Scientist: The target is a peptidyl-prolyl cis-trans isomerase, with this sequence: MSELIIEDVTEGSGPEAKSGQQVSVHYTGWLKDNGQKFDSSKDRGQPFSFPLGAGHVIKGWDQGVQGMKVGGTRKLTIPAELGYGTRGAGGVIPPNATLVFEVELLGIN

The starting binder is a nanobody, numbered sequentially along its chain: QVQLQESGGGLVQAGGSLRLSCAASGSTDNINTMGWYRQAPGKQREFVAISHDGSTRYAGSVKGRFTISRDNAKNTVYLQMNSLEPEDTAVYYCNVFRGVIEYWGQGTQVTVSA

Structure prediction before any mutation:
């Protein structure tokens, strides 16, 4: 059984993100097994905003973004059970994939 | 949240064509991937086509017959289905993938008669 691995790459100095808050991030996601990037908000030139803890993102994000401080960056290694499971997603995430994200918290609204 | 509404399904004779549409509404900023899946009776839902960051990809069984396109201004994806065969009969689902969450439409029935 794999577990969520949270690594603080840079600890931020701003407010801490908590469940129920609207947060804004930049992120890049890769497949762990082959290193292939499948998504990045930086490629679109726009931050991604979501309500933390509300199930608007995969479980590994709702768990792993909690407690980040604005200005910080976390590396999240997300097992399939907390990502897209045995089904995969979007034609780009294979079944049983472990995902790696780098997430930079830009703000809390 | 994103809401997806498919349209364009129906009954068609083998060799015919249909064009499916799927409009996304709600919190539609930063949608990078839209696509189509299908589920025939008694079978698992299967990939048909995606449009991801300006690139397209197709299942082998539909390549050359189906064309995906999108109108980013309307957040709408289309599936042009040509040379339809009875084995294309299925419920076709629109899918939106944002890298960190996935949304599904309710599906539209496509039936191809011999």
């Amino acid at each position: 059984m794999s577990e969520l691995i949270i690594e603080d790459v840079t600890e931020g100095s701003g407010p801490e993100a908590k469940s129920g808050q609207q947060v804004s991030v930049h992120y890049t996601g890769w497949l762990k097994d082959n290193g292939q990037k499948f998504d990045s908000s930086k490629d679109r030139g726009q931050p991604f905003s979501f309500p933390l803890g509300a199930g608007h993102v995969i479980k590994g994000w709702d768990q792993g973004v909690q407690g980040m401080k604005v200005g910080g960056t976390r590396k999240l290694t997300i097992p399939a059970e907390l990502g897209y499971g045995t089904r995969g997603a979007g034609g780009v995430i294979p079944p049983n994939a472990t995902l790696v994200f780098e997430v930079e918290l830009l703000g809390i609204n | 949240q994103v809401q997806l509404q498919e349209s364009g399904g129906g009954l068609v004779q083998a060799g015919g064509s249909l064009r499916l549409s799927c409009a996304a509404s709600g919190s539609t900023d930063n949608i990078n991937t839209m696509g189509w899946y299908r589920q025939a009776p008694g079978k698992q839902r299967e990939f048909v086509a995606i449009s991801h960051d300006g690139s397209t990809r197709y299942a082998g069984s539909v390549k050359g017959r189906f064309t995906i396109s999108r109108d980013n201004a309307k957040n709408t994806v289309y599936l042009q289905m040509n040379s339809l065969e009875p084995e294309d009969t299925a419920v076709y689902y629109c899918n939106v993938f944002r890298g960190v969450i996935e949304y599904w439409g309710q599906g539209t029935q496509v039936t191809v008669s011999a």

Colleague: Every structure and binding outcome here is computed rather than measured.

Scientist: What do the binder replacements F to I at position 97 and E to S at position 102 do to affinity?

Colleague: They are predicted to reduce it, so the starting design remains the parent. In its CDR3 loop, F97 rests against target F38, Y84, A89, V92 and I93, and E102 forms a salt bridge with target R87. Isoleucine is smaller and serine uncharged, but with no reliable placement for this design, neither can be singled out.

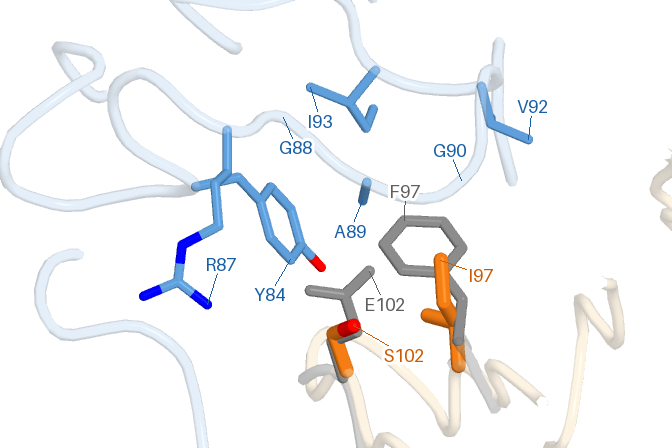
F to I at position 97 and E to S at position 102 near target Y84, R87 and V92, with old side chains gray, new ones orange and target residues blue. Throughout, dashed lines are the polar contacts of just the one model drawn; some don't hold up in repeat predictions, and the text doesn't count them.

Scientist: Would N to Y at position 32, R to S at position 98 and G to L at position 99 hurt the binder's grip?

Colleague: Yes, they should weaken it, and the parent stays. Its N32 side chain and G99 backbone hydrogen-bond to target D39, while R98 touches target F48 and bonds through its backbone to target Y27. The new complex is unresolved, though added bulk near D39 may crowd it.

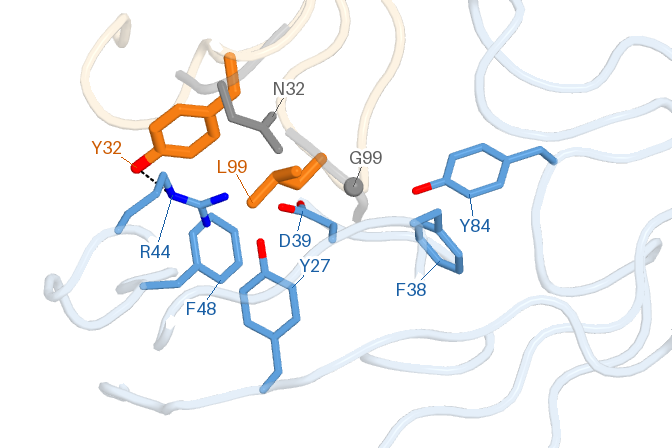
N to Y at position 32 and G to L at position 99 near target F38 and D39.

Scientist: With G to P at position 99, V to Y at position 100 and Y to F at position 103, is the binder a weaker or stronger partner?

Colleague: Weaker, the prediction suggests, with no dependable structure. The parent's V100 sits among target Y27, F48, V57, W61 and F101, where tyrosine may be too large. Proline also lacks glycine's backbone NH and flexibility. Binder Y103 has no lasting contact to lose.

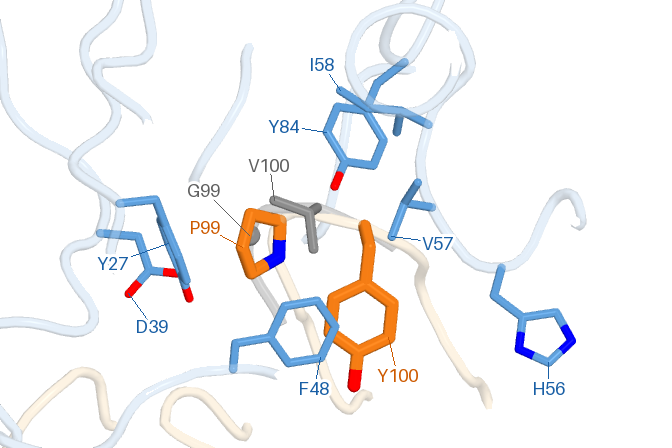
G to P at position 99 and V to Y at position 100 near target Y27, D39 and V57.

Scientist: What would you expect N to Y at position 95 to do to binding strength?

Colleague: Probably nothing, so the parent stays. Unlike N95, the tyrosine reaches target G90, touching it and hydrogen-bonding to its backbone. However, binder Y37 loses its own bond there. Binder N30 and H52 also gain bonds, yet the changes seem to balance out.

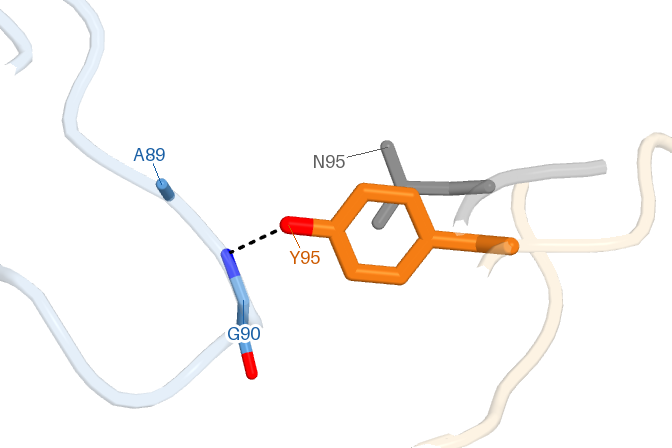
N to Y at position 95 near target A89 and G90.

Scientist: Should G to E at position 99 bind worse than the parent?

Colleague: Yes, it is expected to, and the binder finds no convincing position. G99 bonds through its backbone to target D39. Glutamate plausibly crowds that spot while bringing one negative charge close to another.

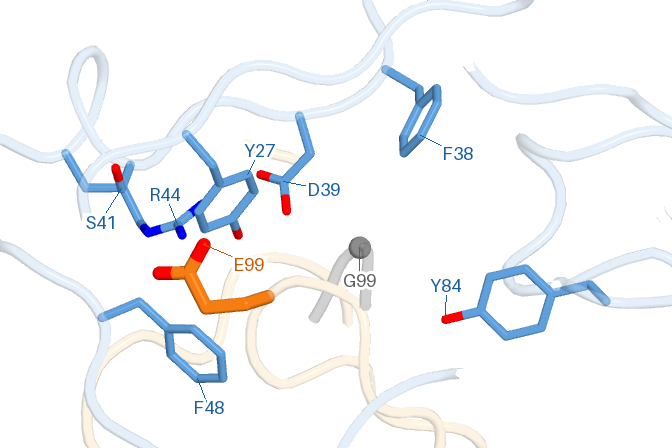
G to E at position 99, overlaid on the parent's pose, near target Y27, D39 and F48.

Scientist: What do D to E at position 29, D to Y at position 53 and F to L at position 97 do to affinity?

Colleague: They raise predicted affinity, and this design becomes the parent. In CDR2, D53 has no stable contact, whereas Y53 lies against target D39 and hydrogen-bonds to it, to target R44 and to the backbone of target S40. Position 29 stays unengaged, L97 only grazes target Y84 and A89, and binder positions 98 and 99 lose their backbone bonds. The tyrosine's reach looks the likeliest benefit, though it is not isolated.

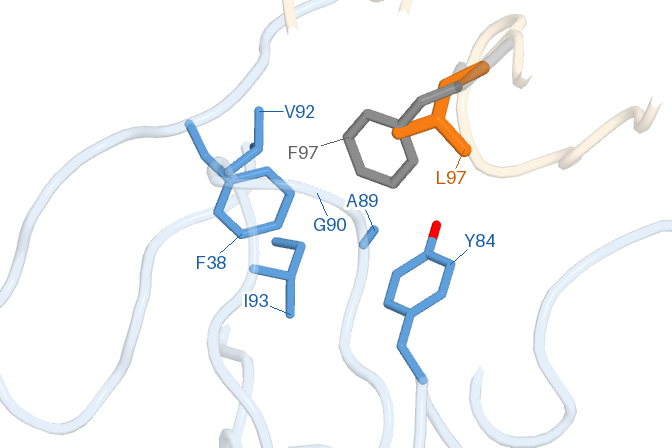
F to L at position 97 near target F38, Y84 and A89.

Scientist: Would H to K at position 52, I to L at position 101 and E to D at position 102 hurt the grip?

Colleague: Yes, the predicted loss is large, and no clear complex emerges. In the parent, H52 bonds to the target's F38 backbone and touches its V92, I101 covers target F48, H56 and V57, and E102 pairs with target R87. Losing a ring, moving a branch or shortening an acid could each spoil that fit.

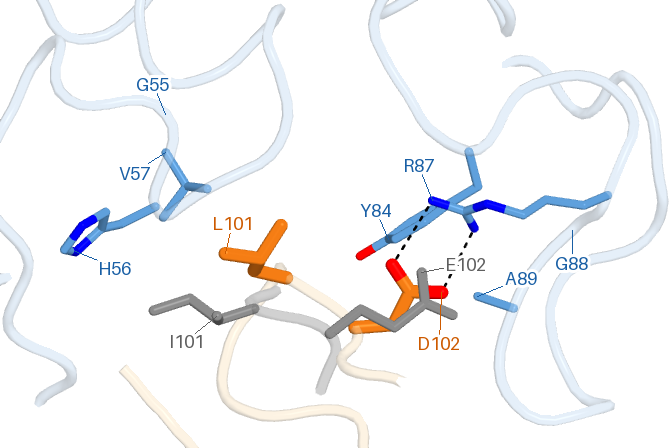
I to L at position 101 and E to D at position 102 near target H56, V57 and R87.

Scientist: Do I to P at position 31, R to Y at position 57 and G to A at position 99 make a weaker or stronger partner?

Colleague: Weaker in the prediction, with its placement uncertain. The parent's I31 brushes target R44, R57 bonds to the target's G91 backbone, and G99 lies close to target Y27, D39, R44 and F48. Even a methyl group may be unwelcome at 99, but the other replacements could be responsible.

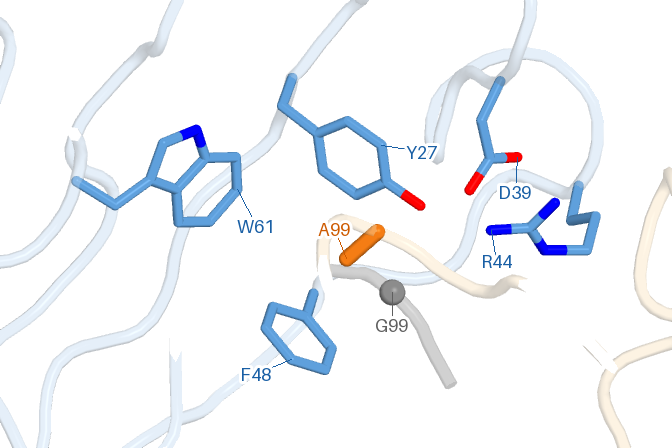
G to A at position 99 near target Y27, D39 and R44.

Scientist: What would you expect from R to P at position 98 with E to I at position 102?

Colleague: Probably much weaker binding, and there is no trustworthy structure to inspect. The parent's R98 leans on target F48, and proline may distort CDR3 there. Isoleucine cannot reproduce E102's salt bridge to target R87.

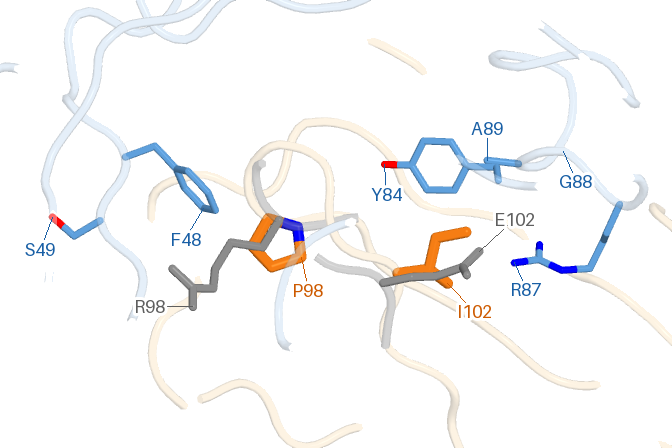
R to P at position 98 and E to I at position 102, overlaid on the parent's pose, near target F48 and R87.

Scientist: Should N to D at position 30 with L to W at position 97 bind worse than the parent?

Colleague: No, about the same is predicted, and neither is kept. D30 turns N30's hydrogen bond with target R44 into a salt bridge and bonds to target Q46, but gives up the target's F48 and P47 backbone. W97 presses on target Y84 and A89, which leucine only skims. Gains and losses may cancel.

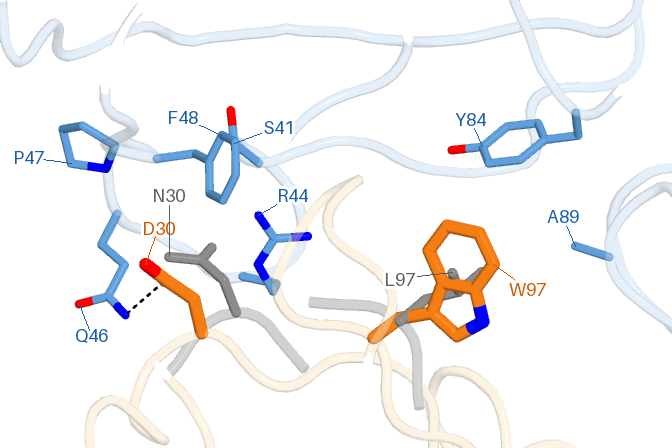
N to D at position 30 and L to W at position 97 near target R44, Q46 and Y84.

Scientist: What does I to T at position 50 do to affinity?

Colleague: It raises predicted affinity greatly, giving a new parent. I50 simply rests on target G90, while T50 hydrogen-bonds to that backbone and touches target G91. Binder T33 and L97 also settle against this loop. Glycines leave their backbone accessible, which probably suits a small hydroxyl better than a hydrocarbon.

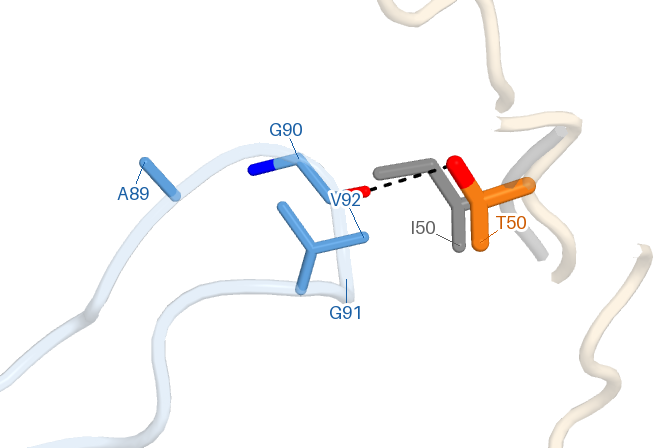
I to T at position 50 near target G90 and G91.

Scientist: Would V to L at position 100 hurt the grip?

Colleague: Yes, it should weaken it. Leucine keeps valine's contacts with target V57, W61 and F101 and its backbone bond to target Y84, and also reaches target Y27 and I58. But binder R98 leaves target F48, and binder I101 leaves target V57. The longer side chain may displace its neighbours.

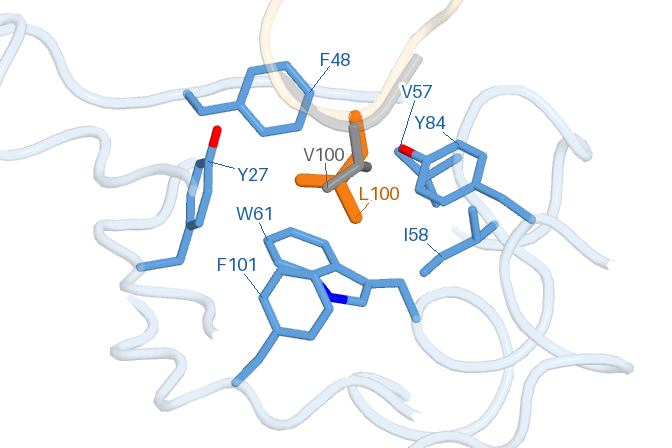
V to L at position 100 among target Y27, V57, I58 and W61.

Scientist: Do R to K at position 57, R to Y at position 98 and E to Y at position 102 make a weaker or stronger partner?

Colleague: Much weaker, as modelled. K57 touches target G91 without arginine's hydrogen bond, and Y98 keeps the contact with target F48. E102 only skirts target R87 to G90 in this parent, whereas Y102 lies on target Y84 and A89. Binder Y53 also loses its bond to target S40, so the new packing may not repay the lost bonds.

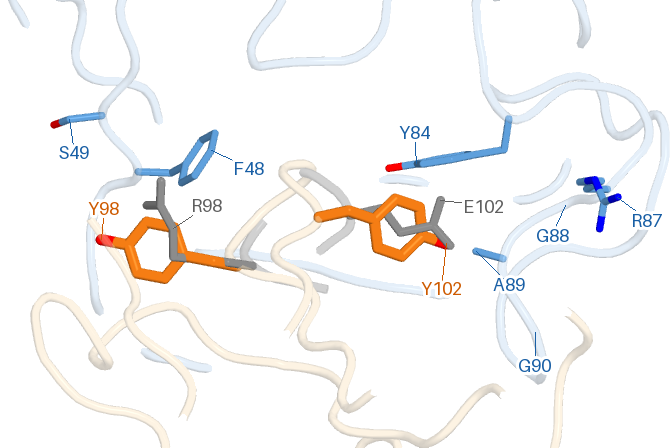
R to Y at position 98 and E to Y at position 102 near target F48, Y84 and A89.

Scientist: What would you expect from N to R at position 30 with Y to L at position 53?

Colleague: Probably a steep drop in binding, with the arrangement left undetermined. The parent's N30 and Y53 both hydrogen-bond to target R44. Arginine could repel that residue, and leucine has no hydroxyl to offer it or target D39 and S40.

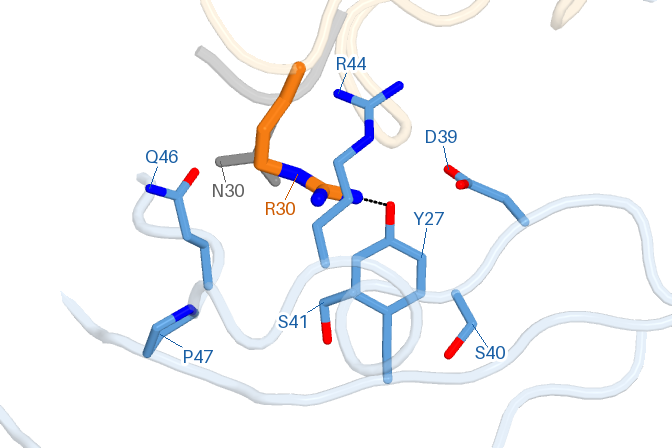
N to R at position 30 near target R44, Q46 and P47.

Scientist: Should V to W at position 100 bind worse than the parent?

Colleague: Yes, far worse by prediction, with no credible fit. Valine nestles against target V57, W61 and F101, and tryptophan's double ring is probably too big for that pocket.

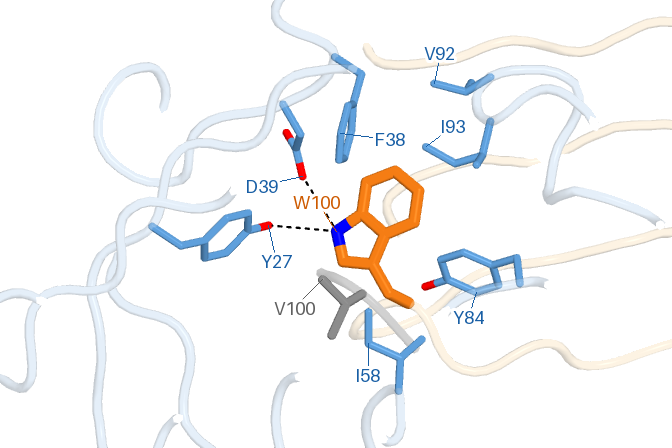
V to W at position 100 near target Y27, I58 and Y84.

Scientist: What do T to I at position 50, H to K at position 52 and V to L at position 100 do to affinity?

Colleague: They cut predicted affinity sharply and leave the complex ill-defined. Isoleucine removes the hydroxyl that bonds to target G90, and leucine enlarges the pocket residue; both already compare poorly as single changes. Lysine's effect on H52's contacts with target F38 and V92 cannot be separated out.

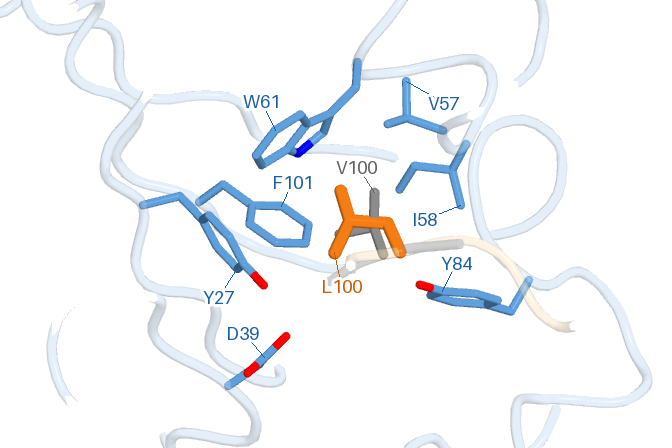
V to L at position 100 near target V57, W61 and F101.

Scientist: Would N to F at position 32 with R to E at position 98 hurt the grip?

Colleague: No, they should improve it, and this becomes the parent. F32 gives up asparagine's hydrogen bond to target D39 but lies against both D39 and target F38. E98 still touches target F48 despite the reversed charge. Binder H52, T33 and V100 gain contact with target F38, V92 and I58, respectively. Closer packing may explain it, though neither replacement is isolated.

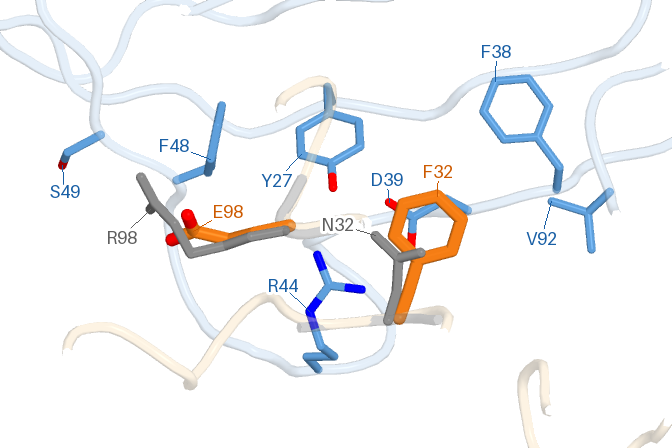
N to F at position 32 and R to E at position 98 near target F38, D39 and F48.

Scientist: In this parent, does V to L at position 100 make a weaker or stronger partner?

Colleague: Much weaker, the prediction says. Leucine retains valine's contacts and adds target Y27 and F48, while binder Y53 stops resting on target D39. That hardly explains so large a loss, but again a fuller pocket is not necessarily a better fit.

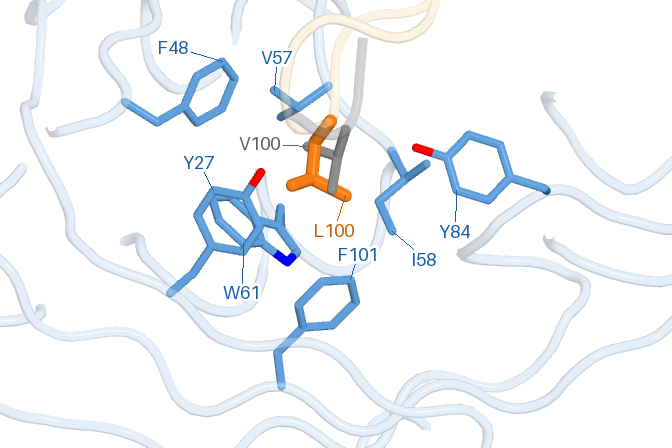
V to L at position 100 among target Y27, F48, I58 and W61.

Scientist: Which design is best overall?

Colleague: The current parent, which carries E29, F32, T50, Y53, L97 and E98. It has a confidently modelled interface and is predicted to bind far better than the start: QVQLQESGGGLVQAGGSLRLSCAASGSTENIFTMGWYRQAPGKQREFVATSHYGSTRYAGSVKGRFTISRDNAKNTVYLQMNSLEPEDTAVYYCNVLEGVIEYWGQGTQVTVSA

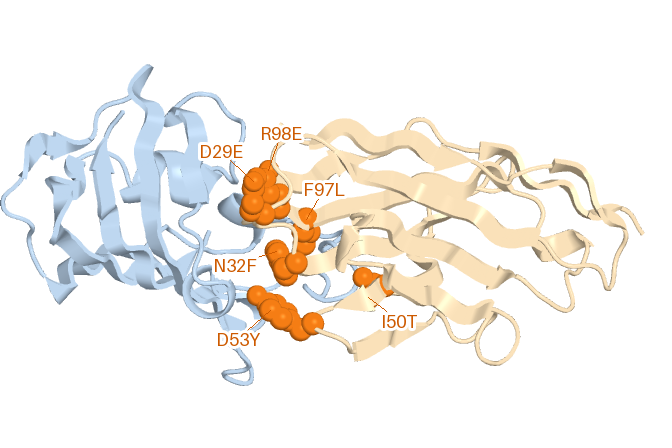
The whole final complex, with the target pale blue, the binder pale orange and side chains that differ from the start as orange spheres.

Scientist: What does this target want from a binder?

Colleague: The predictions favor a compact hydrophobic residue, valine, at binder position 100, against target V57, I58, W61 and F101. They also favor a small hydroxyl at 50 for the target's G90 backbone, and glycine at 99. Single replacements support these three positions.

Evidence elsewhere comes from combined changes. The favored design uses polar N30 and Y53 to bond to target R44, with Y53 also reaching target D39 and S40, and the rings of F32 and H52 to cover target F38. Binder R57 bonds to target G91, I101 covers target F48, H56 and V57, and acidic E102 pairs with target R87. Position 97 appears to accept hydrophobic residues of several sizes.

The predictions argue against enlarging positions 99 or 100 and, less directly, against proline at 98 or 99, a positive charge beside target R44, and giving up the acid at 102.